User: A cysteine flanked by two arginines sits on a loop at this site of a sulfhydryl oxidase from Dinophyceae. I have an antibody Fv modelled against it.

The target: MASLAETNETKDICGAQWLLLWSTAAYAPENPSKDDKVALDIFFNKFQDLCRHGPYAQGYSNALRDHGPAPTSSRRELMLWLCMAENRCRTTAGLATIRCRYSDLMSRWRYADGYL

The starting Fv: VH: QVQLQQSDAELVKPGASVKISCKASGYTFNEDFMHWAKQKPEQGLEWIGYIFAEEGNIKYNEKFKGKATLTADKSSSTAYMQLNSLTSEDSAVYFCKRLEISHWGQGTTLTVSS VL: DIQMTQSPASLSVSVGETVTITCRASENIFDRLAWYQQKQGKSPQLLVYAGSKLADGVPSRFSGSGSGTQYSLKINSLQSEDFGSYYCQHNRFFIATFGGGTRLEIK

Folding the sequences together gives this model.
Amino acid sequence: MASLAETNETKDICGAQWLLLWSTAAYAPENPSKDDKVALDIFFNKFQDLCRHGPYAQGYSNALRDHGPAPTSSRRELMLWLCMAENRCRTTAGLATIRCRYSDLMSRWRYADGYL
Amino acid sequence: QVQLQQSDAELVKPGASVKISCKASGYTFNEDFMHWAKQKPEQGLEWIGYIFAEEGNIKYNEKFKGKATLTADKSSSTAYMQLNSLTSEDSAVYFCKRLEISHWGQGTTLTVSS
Amino acid sequence: DIQMTQSPASLSVSVGETVTITCRASENIFDRLAWYQQKQGKSPQLLVYAGSKLADGVPSRFSGSGSGTQYSLKINSLQSEDFGSYYCQHNRFFIATFGGGTRLEIK
């Protein structure tokens, strides 16, 4: 969907938030270094939910409250956690959940390694 | 309403194995983490590990590798923990726990005595 | 692994008193600390998460504080229902480690 980087317009702050969360998780190192773990931990676990309206309103902060903290020991754990967090939001909003399979999530949110 | 119903107390002999169950309801079991903890009488709690049922992703506390085996049955929304080669040191209450900061099962008391 | 040291191990106090229980981690846990209350024969119940946030339904006489490696649970004006065992737990890196517990007994 159109983002600030694509059009310089804000059309969906909740969508932009979740795109950022998913992209950051998917492009995390598979096995983060100690410094990377600290950075990811601060990012995911101190992230302030910007989504105030619509079906996902406050969904990330609620997921952190109920299911947190987000794990940062591996990309796999982080991706599965974020999928669970999105499903928490979806369930609260009365929306269908998504299946949390790592390979599916990676295909959705990350270009293949060696992209040229 | 989220509920975690564990199997009944067990009395077993040293050297045996036991399988403790935790049946979940009221949430999406397959897309969530299930943790297990051990509490010895009059002592603290120890984390055993977790399983993520949909992916089959499992992590163990190093202390419990080889002692505990975590499995899950997605169709029945039931997590299992098998404890092998039981000794008196394994006598404890074992809890399943849905998340780090929320719902706990009622506990399963395991007594290992000769 | 991150070690958790909880003190005191036991405490004998009267109704109406104020108590403080402490937990020290061997390294920074970045507020990834929960406090639980456990009554005899029951499963633990969450009191505080994220170091200082009160769980739903927990009386305001309970409070958590601290940062880094040192955290405290304070109970103001103890009530008779507050006696039992208390545990801290860190979950940094999705690894749960519990403190040794504090038995809070009536004097």

How should I read the results of changing it?

Model: Every structure and every effect on binding here comes from computation, with no experiment behind it. H: and L: mark the antibody's heavy and light chains, each numbered sequentially rather than by an antibody scheme, and unprefixed residues are the target's. Each mutant is built on and compared with the reference, the best design so far.

User: What does H:F52L do in CDR-H2?

Model: Computed binding goes down sharply. H:Phe52 lies against Leu80 on a helix and Cys100, that loop cysteine. The mutant has no reliable pose, so its contacts are unknown, but leucine may be too small to span the two.

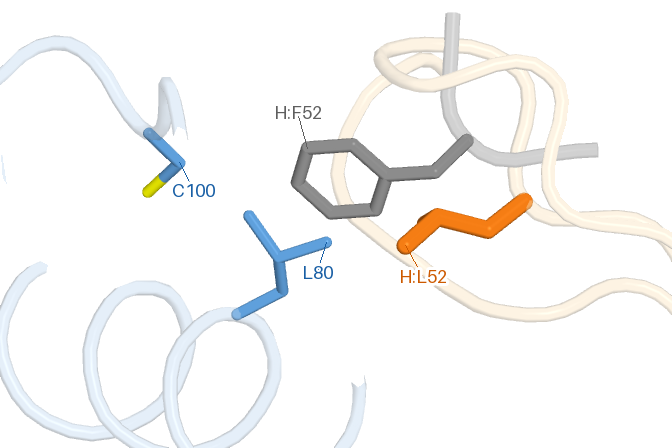
H:F52L beside Leu80 and Cys100, with the old side chain gray, the new one orange and target residues blue. The close-ups each come from a single predicted structure, whose polar contacts are dashed; the discussion ignores those that don't recur across predictions.

User: And H:D32R together with L:Y49N?

Model: The pair scores far below the reference. H:Asp32 in CDR-H1 rests on Met84, and L:Tyr49 in the framework rests on Arg65. One substitution reverses a charge and the other removes a ring, but no dependable complex emerges and neither can be singled out.

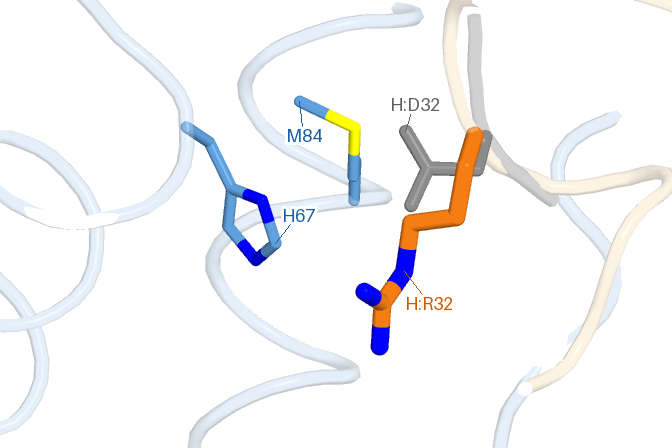
H:D32R with His67 and Met84.

User: What about H:I101V in CDR-H3?

Model: Computed binding holds about level. Valine touches Asp66 just as isoleucine does, so the extra carbon seems to add little. The starting design remains the reference.

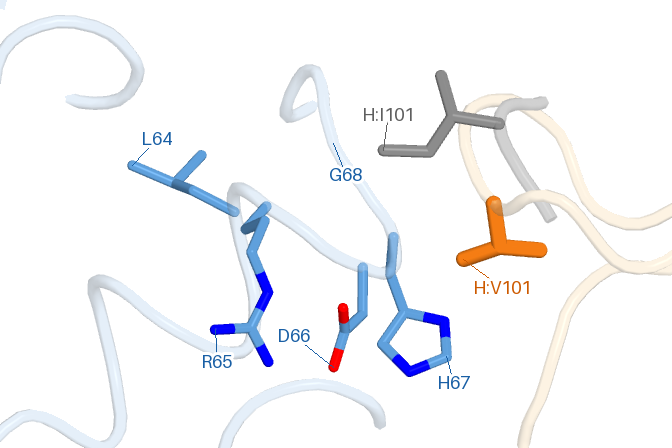
H:I101V beside the target stretch from Leu64 to Gly68.

User: How does L:R32T fare in CDR-L1?

Model: It scores far above the starting design and becomes the reference. L:Arg32 forms a salt bridge with Asp41 and touches Asn45 and Pro69. Threonine keeps only Pro69, while nearby L:Phe30 gains a contact with Val38. These contacts do not fully explain the gain, though arginine may fit this spot poorly despite its salt bridge.

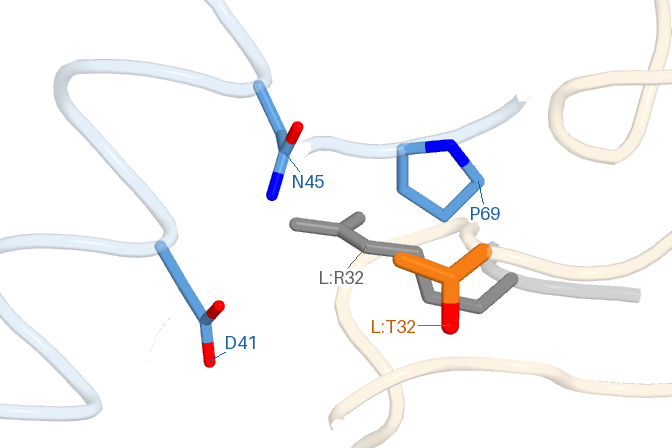
L:R32T with Asp41, Asn45 and Pro69.

User: What happens with H:Y50F in CDR-H2?

Model: Computed binding goes down a long way. H:Tyr50 hydrogen-bonds to Glu77 and packs against it, whereas phenylalanine only grazes it. The two side chains differ by just a hydroxyl, which points to that hydrogen bond as important.

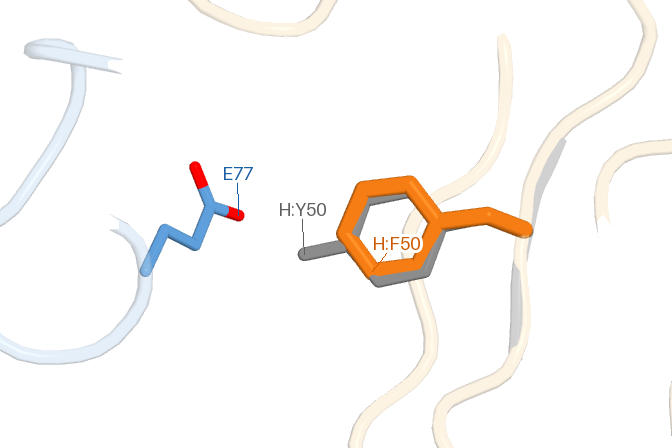
H:Y50F next to Glu77.

User: And H:K59L, further along that loop?

Model: This mutant lands far below the reference. H:Lys59 makes a salt bridge with Glu77 and a hydrogen bond to Ser73. The mutant cannot be placed with confidence, and a likely reason is that leucine's hydrocarbon side chain can offer neither interaction.

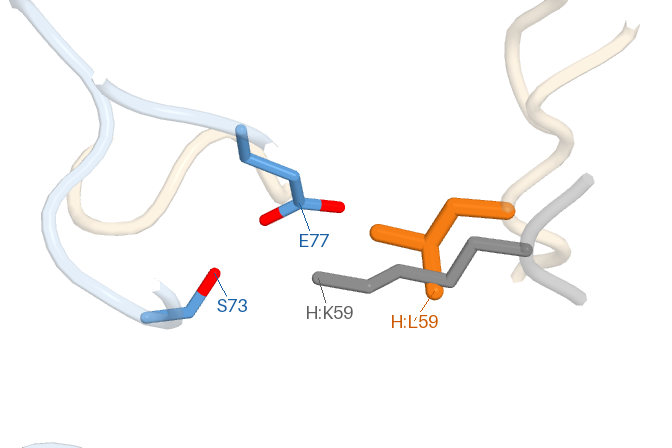
H:K59L with Ser73 and Glu77.

User: What does H:Y50D give?

Model: It scores below the reference. Aspartate replaces the tyrosine's hydrogen bond with a negative charge close to Glu77, which should repel. L:Phe30 also loses Val38, and L:Phe94 loses Trp81. Both substitutions at this position suggest that Glu77 wants a hydrogen-bond donor, though the contacts leave unclear why aspartate costs less than phenylalanine.

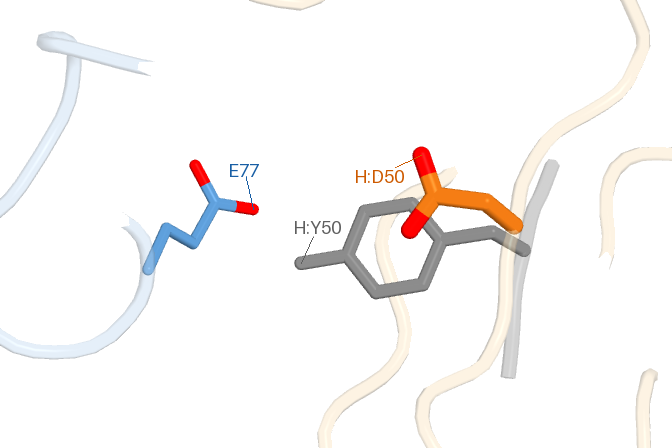
H:Y50D next to Glu77.

User: How about H:E55R with L:F93V?

Model: Computed binding goes down steeply. H:Glu55 in CDR-H2 pairs with Arg76, touches Arg101 and Tyr102, and hydrogen-bonds to the Tyr102 backbone. L:Phe93 in CDR-L3 lies against Lys37 and Ser73. No trustworthy pose results. An arginine among target arginines is a plausible cause, but the lost ring could matter too.

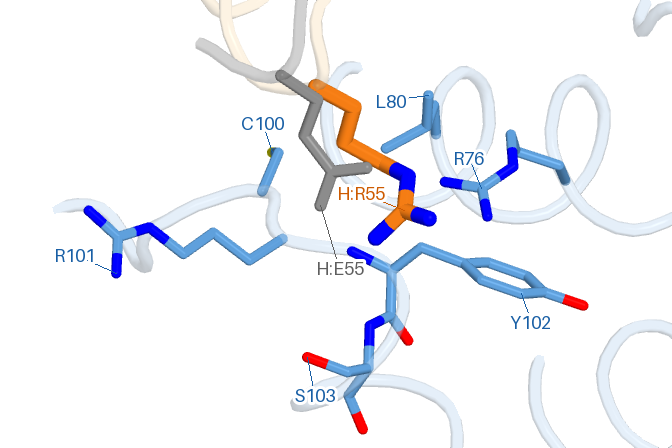
H:E55R laid onto the earlier design's pose, near Arg76, Arg101 and Tyr102.

User: Suppose H:E54W and H:E55F go in together?

Model: That mutant scores far below the reference. H:Glu54 forms salt bridges with Arg99 and Arg101, so the two glutamates together engage three arginines. Aromatic rings add bulk and take away the complementary charge, either of which might explain why the binding mode becomes uncertain. Their separate costs are unknown.

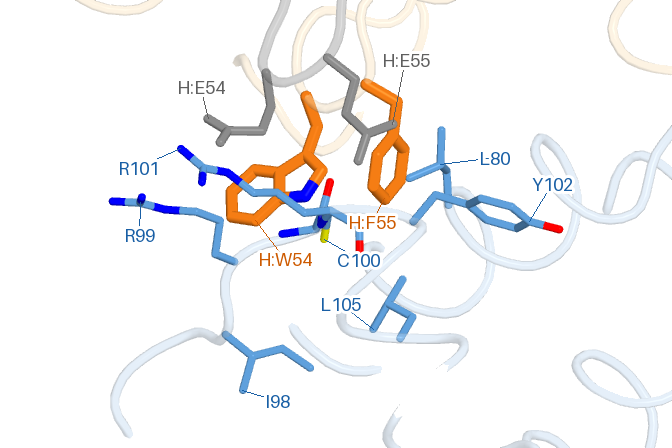
H:E54W and H:E55F laid onto the earlier design's pose, near Arg99, Arg101 and Tyr102.

User: What is the effect of L:R92H in CDR-L3?

Model: There is a large drop in computed binding. In the reference, L:Arg92 makes a salt bridge with Asp41. Histidine is shorter and mostly neutral, so it probably cannot stand in, although the complex is too uncertain to show this directly.

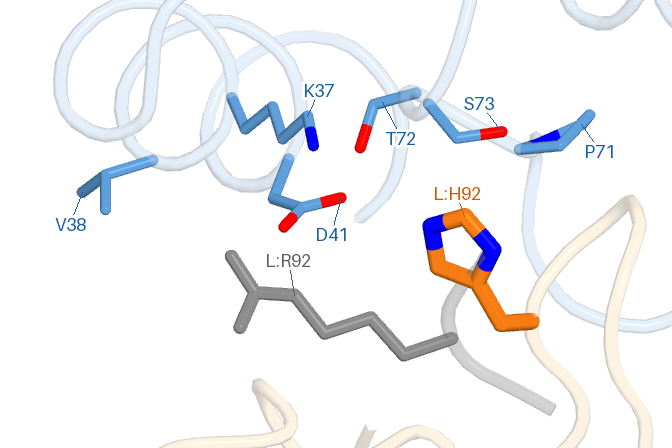
L:R92H laid onto the earlier design's pose, near Lys37, Val38 and Asp41.

User: And H:F52L combined with H:N57G?

Model: Together they score far below the reference. H:Phe52 covers Leu80 and Cys100, and H:Asn57, also in CDR-H2, touches Leu80. Both side chains shrink, and no convincing pose is found. H:F52L alone already does badly in the starting design, so little can be learned about the glycine.

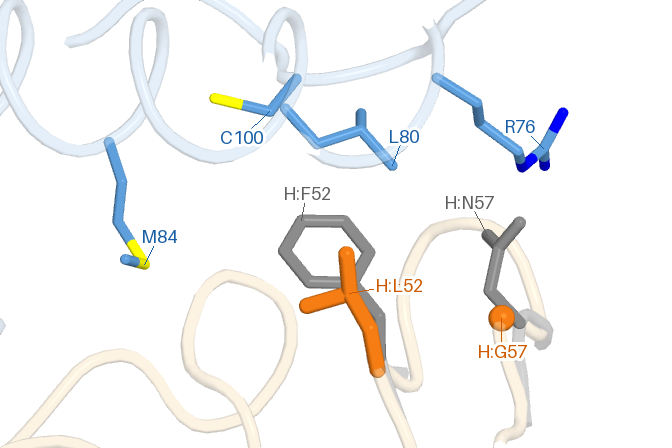
H:F52L and H:N57G with Leu80, Met84 and Cys100.

User: What does L:R92A do?

Model: Computed binding again goes down heavily. The salt bridge with Asp41 disappears, and alanine only brushes Pro69. Across the interface, H:Glu31 gains a hydrogen bond to Asn87 and loses its contact with Arg99. Taken with the histidine mutant, this suggests that the position needs a long, positively charged side chain.

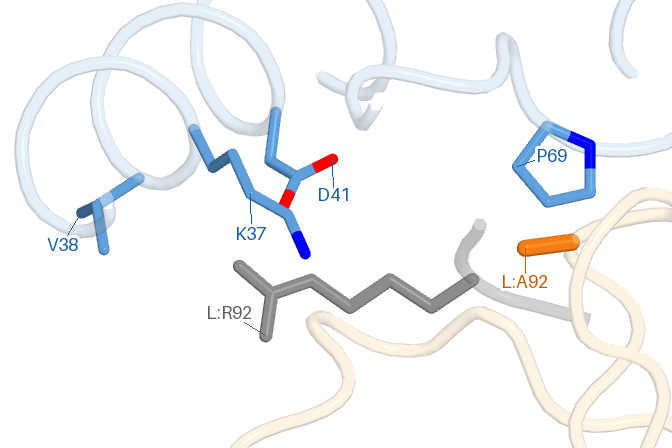
L:R92A with Asp41 and Pro69.

User: What about H:E31N in CDR-H1 with L:F30R in CDR-L1?

Model: Computed binding goes up, and both are carried into the new reference. H:Glu31 touches Arg99 and Cys100 and hydrogen-bonds to the Cys100 backbone. Asparagine gives up Arg99, keeps both Cys100 interactions and adds a hydrogen bond to the Ile98 backbone, perhaps because an amide can donate as well as accept. L:Arg30 trades the phenylalanine's Val38 contact for a salt bridge with Asp41 and packing against Ile42. Either substitution, or both, could account for the gain.

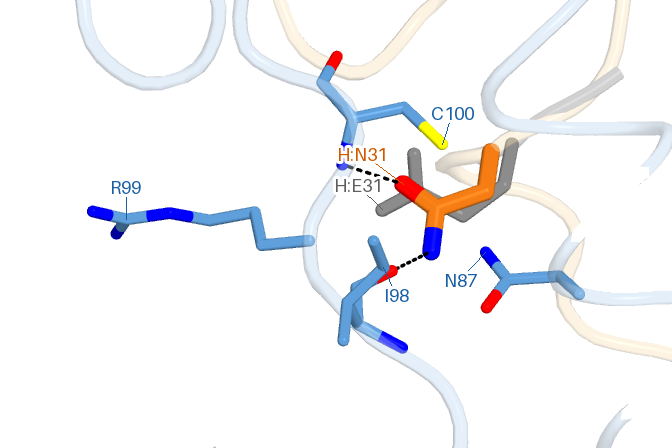
H:E31N with Asn87, Ile98, Arg99 and Cys100.

User: How does L:T32W turn out?

Model: It scores above the reference and takes its place. Threonine touches only Pro69, while tryptophan reaches Asn45, Leu64, Gly68 and Pro69. L:Arg30 also gains a backbone hydrogen bond to Lys46, although L:Phe93 loses Ser73 and L:Phe94 loses Trp81. A broad, flat ring plausibly suits the surface around the glycine and proline, so the earlier gain with threonine is unlikely to reflect a simple need for something small.

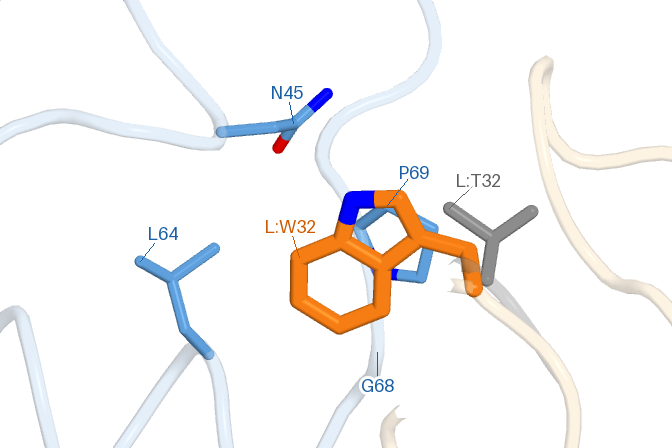
L:T32W with Asn45, Leu64, Gly68 and Pro69.

User: And H:F52E?

Model: The mutant falls far below the reference. H:Phe52 now contacts Leu80, Met84 and Cys100, whereas glutamate hardly reaches even Cys100. Other contacts go too: the H:Asn31 hydrogen bond to Cys100, and the packing of H:Tyr50 on Glu77 and H:Glu55 on Tyr102. A charge is ill suited to this nonpolar patch, and since leucine also scores poorly, the ring's size and shape probably matter.

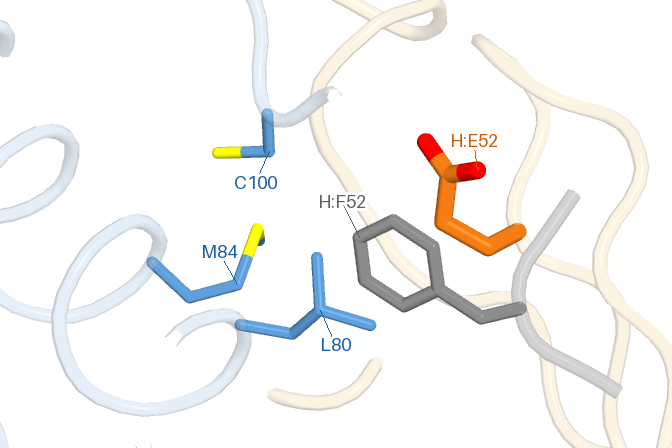
H:F52E with Leu80, Met84 and Cys100.

User: What comes of L:N91L in CDR-L3?

Model: Computed binding is essentially unchanged, so the reference keeps its asparagine. Both side chains rest on Pro69, and L:Phe94 regains Trp81 without a clear net benefit. The position seems to accept a polar or a nonpolar residue of this size.

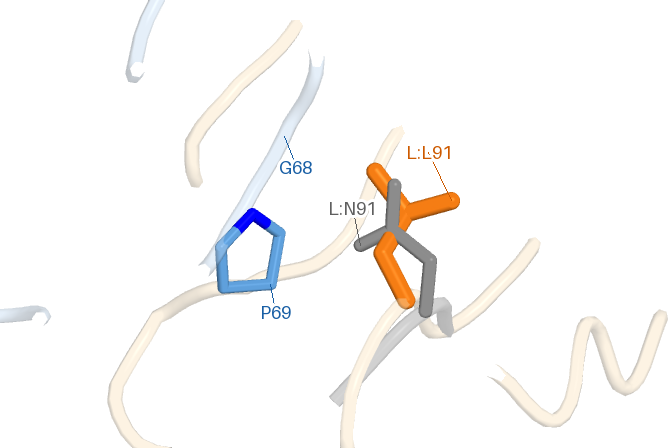
L:N91L with Gly68 and Pro69.

User: And H:I101V alongside L:W32Y?

Model: Computed binding goes down by a wide margin. H:Ile101 has a backbone-to-backbone hydrogen bond with Asp66 in this reference, while valine only packs there. Tyrosine keeps Asn45 and Pro69 and adds packing and a hydrogen bond with Asp41, but loses Leu64 and Gly68. Elsewhere, H:Glu55 loses Tyr102, L:Phe94 regains Trp81, and H:Glu100 no longer touches the like-charged Asp66. H:I101V alone makes little difference in the starting design, which casts suspicion on the tyrosine, but the background has changed and neither is tested separately here.

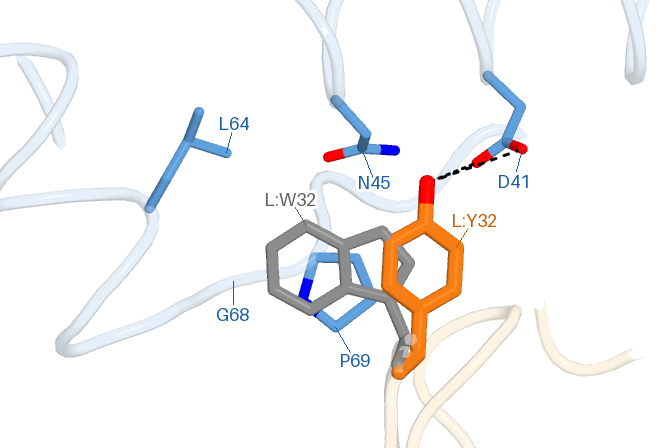
L:W32Y with Asp41, Asn45, Leu64, Gly68 and Pro69.

User: Which design is best overall?

Model: The one carrying H:E31N, L:F30R and L:R32W, the last reached by way of threonine. It scores far above the starting design, and its modelled interface is confident, though whether it really binds is unknown.

Its sequence: VH: QVQLQQSDAELVKPGASVKISCKASGYTFNNDFMHWAKQKPEQGLEWIGYIFAEEGNIKYNEKFKGKATLTADKSSSTAYMQLNSLTSEDSAVYFCKRLEISHWGQGTTLTVSS VL: DIQMTQSPASLSVSVGETVTITCRASENIRDWLAWYQQKQGKSPQLLVYAGSKLADGVPSRFSGSGSGTQYSLKINSLQSEDFGSYYCQHNRFFIATFGGGTRLEIK

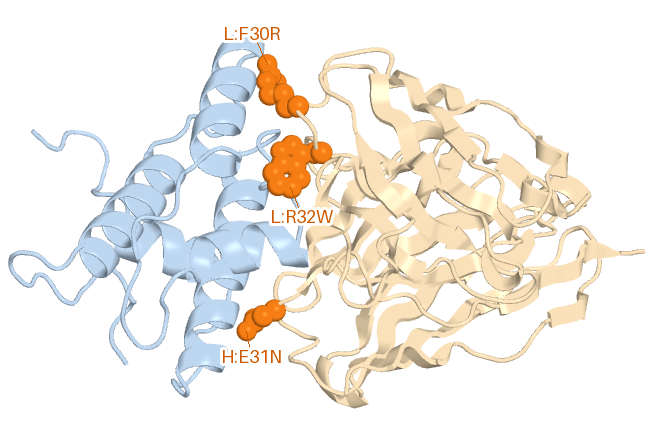
The whole final complex, with the target pale blue, the binder pale orange and side chains that differ from the start as orange spheres.

User: So what does this target want from a binder?

Model: The predictions favor an aromatic core surrounded by matched charges, with CDR-H2 carrying much of it. H:Phe52 covers Leu80, Met84 and Cys100, while the hydroxyl of H:Tyr50 and the positive charge of H:Lys59 serve Glu77. Acidic H:Glu54 and H:Glu55 face Arg76, Arg99 and Arg101, though the evidence for them comes only from double mutants.

On the light chain, they favor L:Arg92 against Asp41 and the broad ring of L:Trp32 over Leu64, Gly68 and Pro69. H:Asn31 on the loop backbone and L:Arg30 near Asp41 are favored as a pair. Leucine at L:91 and valine at H:101 are each tolerated as single substitutions.

The predictions argue against shrinking or charging H:Phe52, removing either partner of Glu77, replacing the CDR-H2 glutamates with basic or bulky residues, and losing the charge of L:Arg92. They also caution against keeping a residue just for its salt bridge, since L:Arg32 has one and computed binding goes up sharply when threonine replaces it.